# Fitting a minibinder to an acylphosphatase

A phenylalanine sits in a loop of this Planctomycetia acylphosphatase, the only loop residue in an otherwise helical site. Nearby lie leucine and alanine side chains, with acidic residues toward one end of the site and basic residues toward the other.

The target sequence: MIRRDVIYRGRVQGVGFRWTTNHIAKNFDVNGTVENRTDGTVYLVVEGQLEEVDAFMLAIKGRMKNNIKDVSVTDSTSSGNFGDFRVNY

The starting binder, 85 residues long: MTAEERELYRLAIRTVRALRRRDREEARETYRRFRALVERLAREGDPGSETAARRREQLRELLEFPREKGRDDPEIQAVIREIAA

This is the structural model for those sequences.
């Protein structure tokens, strides 16, 4: 079980990014949250098995490639604090 | 998302992982399955549809994912050329 804290930069707010991420998450065995930040970024926290998290993030890239300018990823040990995947509004 | 679309992303990731581990047998098998699934999905839909055209382009871009992830690794590039030939 791994955790990733991911910051997406670009044209990522107001374009359905959070909705798209949540919709995709329903297809993978992952938990966590996605939210807009006041600095114009989207902040994703995702936990799961490494292969699932990698495939989940690849699917996001496939759907939102033209909107994402930059991605920052911080890997850590899973916190175990998430029982599902949710959007924080 | 269909079950086949989920499998497509999983196969892409498995291929990259096998390449990084230098597991040529697994990389060849997973890449072959990945390419076959991409090509099959790319043939679906109306050739004149704008939605189908966008999907085909996304699938073509995804097919290059293992090559892109291994761009800076000459060993990975050599293996990809062998299994893609």
């Amino acid at each position: 079980m791994i955790r990733r804290d991911v910051i997406y930069r670009g044209r990522v707010q107001g374009v359905g990014f959070r909705w798209t991420t949540n919709h995709i998450a329903k297809n993978f065995d992952v938990n966590g949250t996605v939210e807009n930040r006041t600095d114009g970024t989207v902040y994703l926290v995702v936990e799961g098995q490494l292969e699932e998290v990698d495939a989940f993030m690849l699917a996001i890239k496939g759907r939102m490639k033209n909107n994402i300018k930059d991605v920052s990823v911080t890997d850590s040990t899973s916190s175990g604090n998430f029982g599902d995947f949710r959007v924080n509004y | 998302m269909t079950a086949e679309e989920r499998e497509l992303y999983r196969l892409a990731i498995r291929t990259v992982r096998a390449l990084r581990r230098r597991d040529r047998e697994e990389a060849r098998e997973t890449y072959r399955r990945f390419r076959a699934l991409v090509e099959r999905l790319a043939r679906e839909g109306d050739p004149g549809s704008e939605t189908a055209a966008r999907r085909r382009e996304q699938l073509r871009e995804l097919l290059e994912f293992p090559r892109e992830k291994g761009r800076d690794d000459p060993e990975i590039q050599a293996v990809i050329r062998e299994i893609a030939a």

Every structure and every change in binding described here comes from computation, with nothing measured. Each design edits the working design, meaning the best binder so far. At the start, the binder's first and third helices face the target's Ala55, Leu58 and Ala59, and its N-terminus lies by the target's Phe28.

## The first helix and its neighbours

How should Y9G/R54Q rank against the starting binder in predicted binding? Below it. The binder's Tyr9, in the first helix, rests on the target's Ala55, Leu58 and Ala59, while its Arg54, in the third, has no lasting partner. The edited binder cannot be placed with confidence. Glycine removes a large nonpolar surface and tends to loosen helices, making it the likelier cause, though neither edit is tested alone.

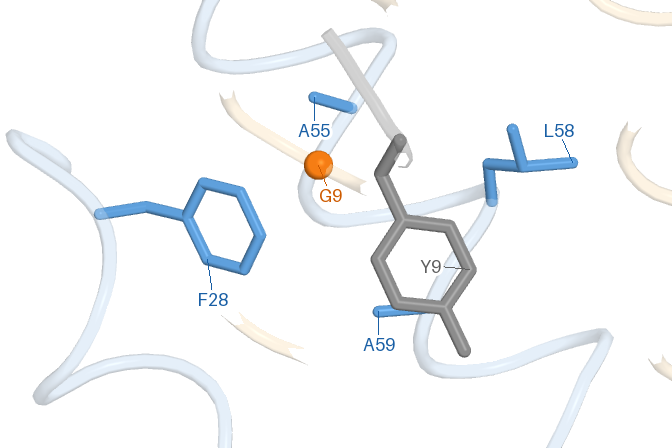
Y9G beside the target's Phe28, Ala55, Leu58 and Ala59, with the old side chain gray, the new residue orange and the target blue. Throughout, dashed lines are the polar contacts of just the one model drawn; only those that persist from model to model count as bonds in the text.

What is the call on Y9I/Q58F: keep, cut or indifferent? Keep, since predicted binding improves. The binder's Ile9 holds the tyrosine's contacts and adds the target's Phe28. In the third helix, Gln58 only grazes the target's Gly62, whereas Phe58 lies against both Gly62 and Arg63. Extra nonpolar contact could explain the gain at either position, and both edits enter the working design.

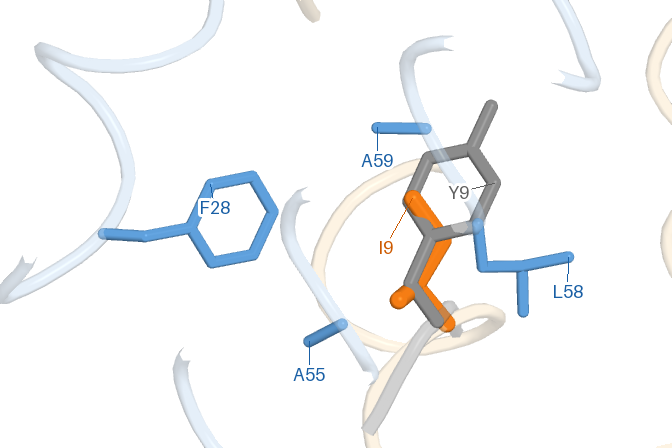
Y9I with the target's Phe28, Ala55, Leu58 and Ala59.

Does M1A/R6K bring a predicted gain, a loss or no change? A large loss. The binder's Met1, in the N-terminal loop, touches the target's Asn27 and Phe28, and its Arg6, in the first helix, leans on Asn27. After the edits, no reliable pose emerges. Alanine lacks methionine's reach, and lysine keeps arginine's charge without its flat tip, so either could contribute.

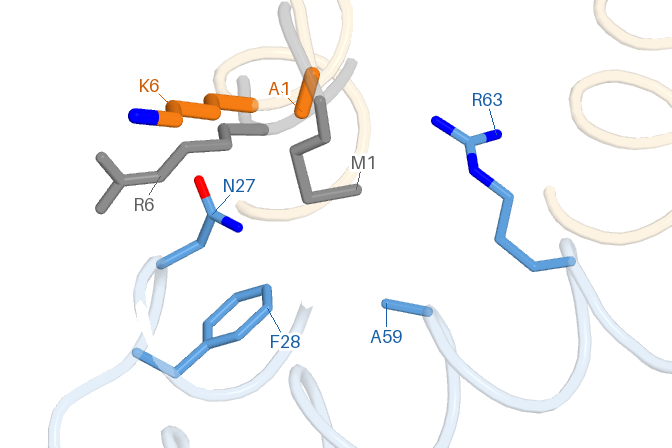
M1A/R6K with the target's Asn27, Phe28, Ala59 and Arg63.

How does predicted affinity respond to E5D? It falls sharply. The binder's Glu5, in the first helix, forms a salt bridge with the target's Arg63, and with Asp5 the binder's placement becomes uncertain. Aspartate has the same charge but is a carbon shorter and less suited to a helix, so reach and helix stability may both matter.

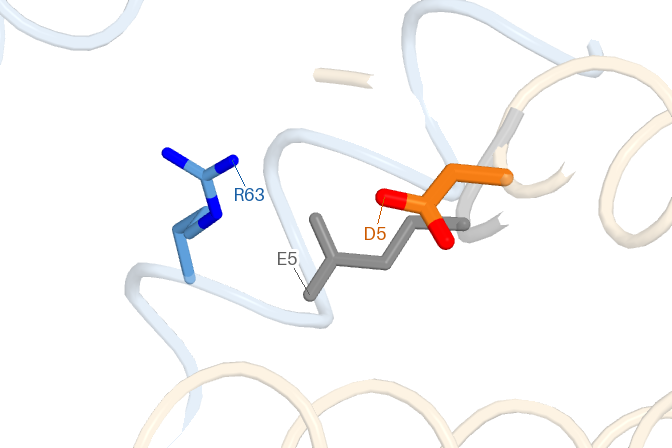
E5D with the target's Arg63.

Where does R6T/I9V/L62Y stand against the working design in the predictions? Below it. The binder's Thr6 touches the target's Phe28 where Arg6 touched Asn27. Val9 keeps the target's Ala55 and Leu58 but loses Phe28 and Ala59, while Tyr62, in the third helix, meets the target's Leu58 just as leucine does. Thinner packing at position 9 is a plausible cause, but the edits cannot be separated.

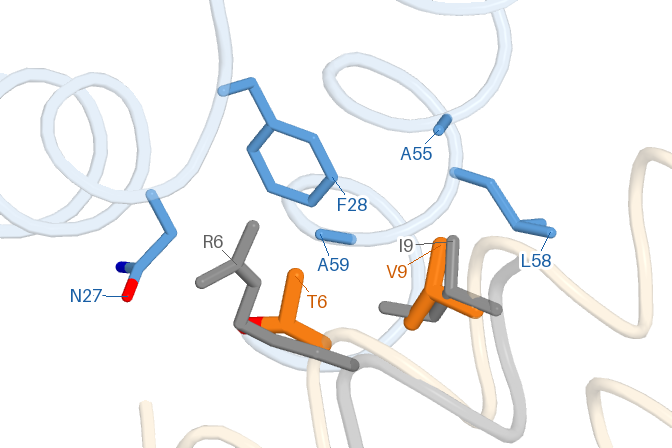
R6T and I9V with the target's Asn27, Phe28, Ala55, Leu58 and Ala59.

Is I9Y one to keep, cut or shrug at? Keep, because modelled binding improves. The pose shifts, and the binder's Tyr9 touches the target's Phe28 and Ala59, giving up isoleucine's contacts with Ala55 and Leu58. The binder's Ile13 now reaches the target's Phe28 and Glu52, and its Arg17 gains a salt bridge to Glu52. The larger ring may seat the helix better.

This becomes the working design. It differs from the start only by Q58F, so that edit appears helpful in its own right.

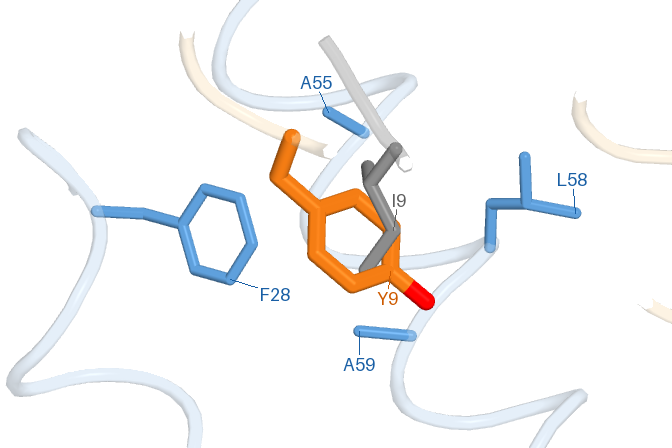
I9Y with the target's Phe28, Ala55, Leu58 and Ala59.

## The third helix and the charged margins

Gain, loss or no change in the prediction for F65Y? A loss. The binder's Phe65, in the third helix, covers the target's Asp54, Ala55 and Leu58, but Tyr65 touches only Leu58. The pose moves, taking the binder's Tyr9 and Ile13 off the target's Phe28. The added hydroxyl may be awkward to accommodate in this particular arrangement.

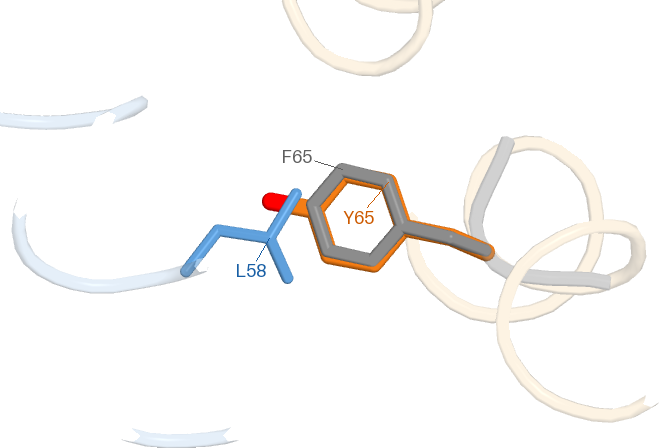
F65Y with the target's Leu58.

What happens to predicted affinity with E61D? It drops steeply. The binder's Glu61, in the third helix, lies along the target's Lys61 and forms a salt bridge with it. The shorter Asp61 pairs with the target's Lys65 instead. Since a salt bridge survives, the cost may come from lost packing or aspartate's poorer fit in a helix.

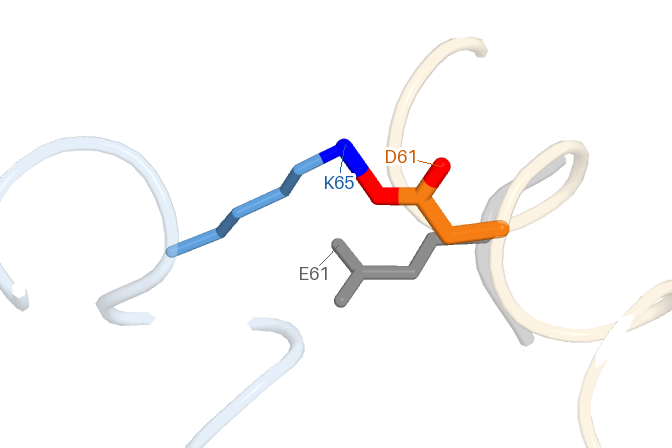
E61D with the target's Lys65.

How does R17Q/E57R rank against the working design in computed binding? About level. The binder's Arg17, in the first helix, forms salt bridges with the target's Glu51 and Glu52, while Gln17 still lies against Glu51 and hydrogen-bonds to it. In the third helix, Arg57 loses the bridge that Glu57 makes to the target's Lys65. These charge pairs seem dispensable, perhaps because water competes for them, although opposing effects could be cancelling. The working design stays as it is.

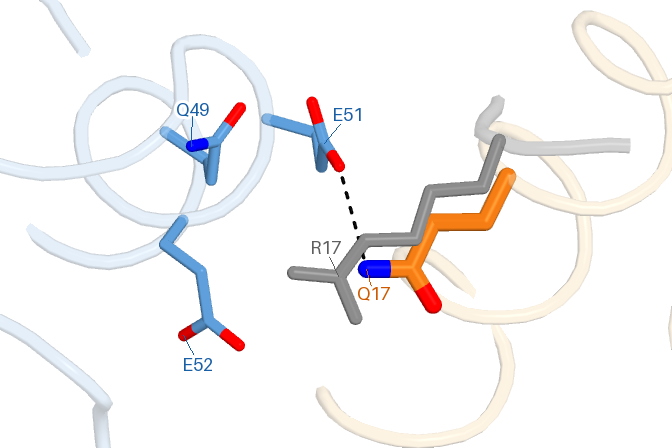
R17Q with the target's Gln49, Glu51 and Glu52.

Keep, cut or indifferent for R6V/F65Y? Keep, as binding is predicted to improve. The binder's Val6 touches the target's Asn27 and Phe28, where Arg6 reached only Asn27. Tyr65 again retains just the target's Leu58. In the shifted pose, the binder's Tyr9 and Ile13 leave the target's Phe28 and settle on Leu58.

Because F65Y alone ranks worse on the same background, the improvement points to R6V, alone or in concert with the tyrosine. Valine may supply the nonpolar cover for the target's Phe28 that the other residues give up. Both edits carry forward.

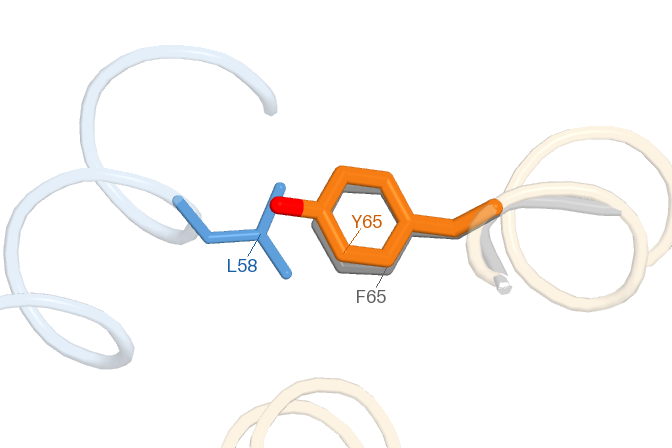
F65Y with the target's Leu58.

Is Y65R a predicted gain, a loss or neither? A loss. The binder's Tyr65 rests on the target's Leu58, whereas Arg65 gives up that contact and brings a positive charge close to the target's Lys61. Lost packing and repulsion are both reasonable explanations.

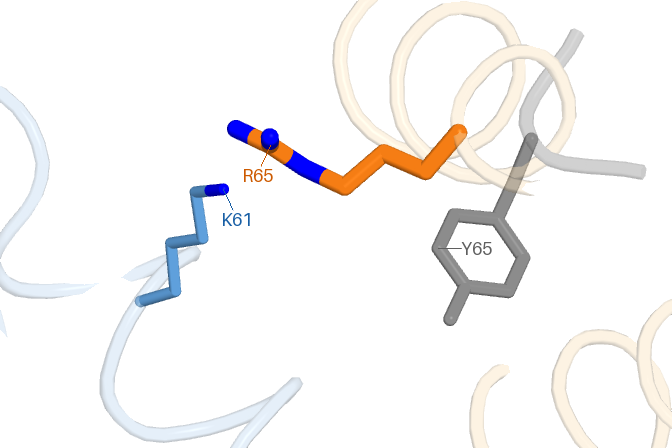
Y65R with the target's Lys61.

## Around the rim of the interface

Which way does predicted affinity move with M1N/R14A? Far down. The binder's Met1 now lies against the target's Ile24 and Asn27, and the shorter, polar Asn1 finds no stable contact. In the first helix, Arg14 merely brushes the target's Glu51, and Ala14 has no regular partner. The binder's Ile13 also leaves the target's Leu58. Losing methionine's packing is the most visible change, but its share of the cost is unknown.

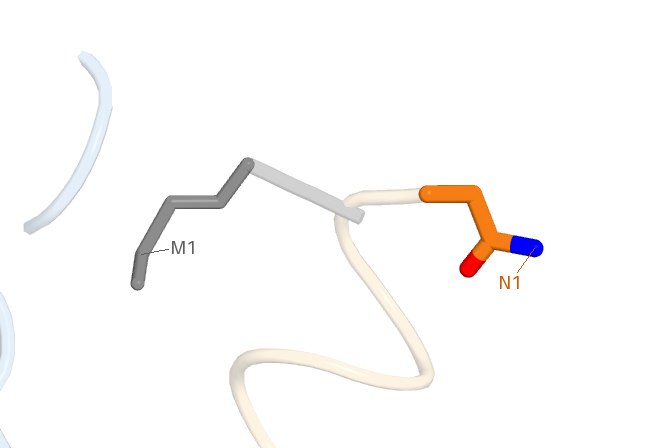
M1N, with no target residue near enough to show.

Where do the predictions place R14E/Y65K relative to the working design? Far below it. Neither new residue holds a contact, so the binder loses both Tyr65's packing on the target's Leu58 and Arg14's light touch on Glu51. The binder's Glu61 also switches from the target's Lys65 to Lys61. Each edit places a charge toward a like-charged region of the target, which may add to the cost.

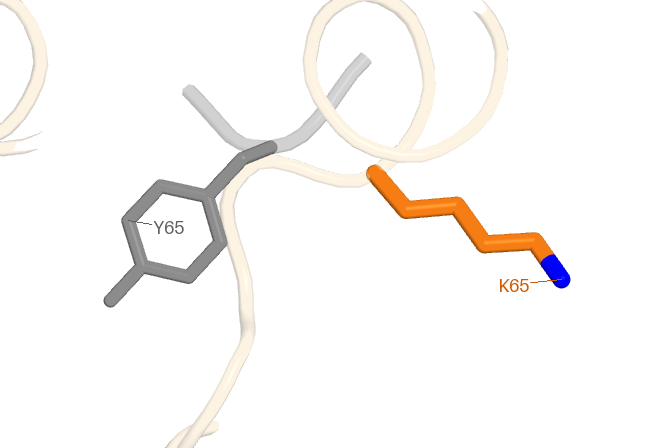
Y65K, with no target residue within drawing range.

What is the verdict on M1S/R14H: keep, cut or indifferent? Cut, since predicted binding worsens greatly. The binder's Ser1 loses methionine's contacts with the target's Ile24 and Asn27, while His14 skims Glu51 much as arginine does. This casts suspicion on position 1. Still, every design that replaces Met1 also removes an arginine, so lost positive charge or helix stability could contribute.

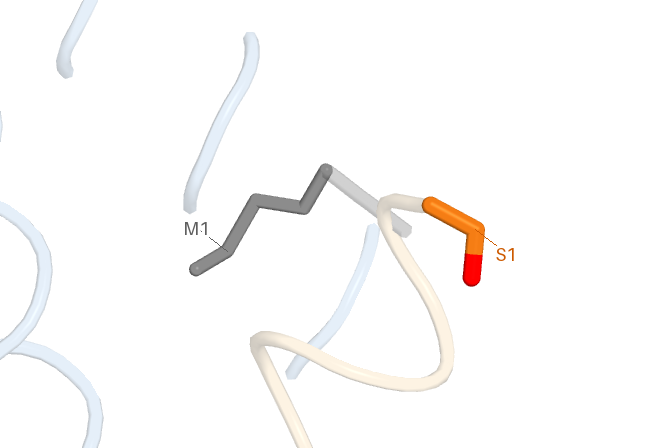
M1S, with no target residue close enough to appear.

Does E5I/V6I mean a gain, a loss or no change in modelled binding? A loss. The binder's Ile5 cannot form Glu5's salt bridge with the target's Arg63. Ile6 keeps valine's contacts with the target's Asn27 and Phe28, though the binder's Met1 slips off Asn27. The missing bridge is a likely contributor, in keeping with E5D, but extra bulk at position 6 may also count.

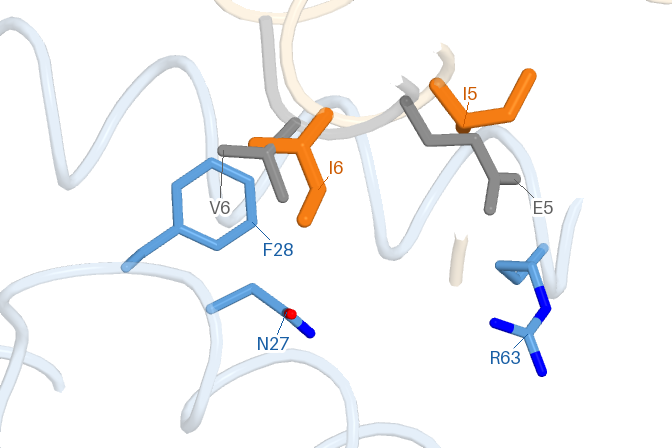
E5I/V6I with the target's Asn27, Phe28 and Arg63.

What does T15V/V16T/G70F do to predicted affinity? It raises it. Binder positions 15 and 16 lie in the first helix and position 70 in the third, and none has a persistent target contact before or after. The contacts therefore do not explain the gain. Replacing a glycine might steady its helix, but no single edit can be credited. All three are kept.

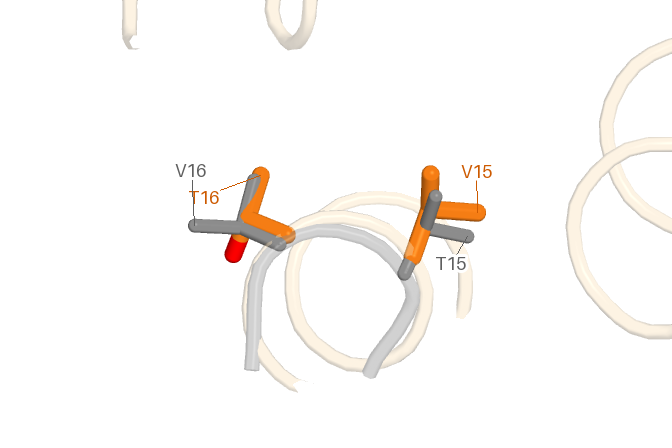
T15V/V16T, with no target residue near enough to draw.

## What the target wants

That last design is the best overall. It carries R6V/T15V/V16T/Q58F/F65Y/G70F, has a confidently modelled interface, and is predicted to bind far better than the start.

Its sequence: MTAEEVELYRLAIRVTRALRRRDREEARETYRRFRALVERLAREGDPGSETAARRREFLRELLEYPREKFRDDPEIQAVIREIAA

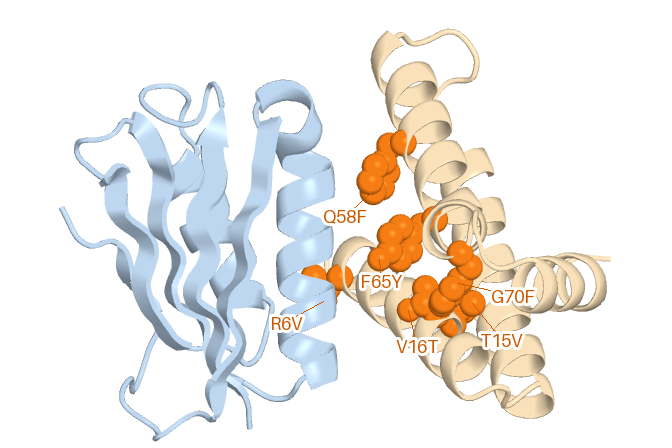
The final complex, with the target pale blue, the binder pale orange and side chains that differ from the start as orange spheres.

The predictions favor nonpolar cover for the target's Ala55, Leu58 and Ala59, supplied by the binder's Tyr9, Ile13, Leu62 and Tyr65. Binder position 9 does best with an aromatic ring. Position 65 also suits a ring, though tyrosine advances only alongside Val6. Phenylalanine is favored over glutamine at binder position 58, even though it is not among the final steady contacts.

Around the target's Ile24, Asn27 and Phe28, the predictions favor the binder's long, nonpolar Met1 and compact Val6. They also favor glutamate at binder positions 5 and 61, facing the target's Arg63 and lysines. The binder's Arg10 and Arg17 pair with the target's Glu52 and Glu51, although position 17 appears to tolerate glutamine.

The changes to avoid, on these predictions, are aspartate at binder position 5 or 61 and a positive charge at 65. Small residues at position 1 or 9 and replacements for Arg14 also appear only in poorer designs, though always alongside other edits.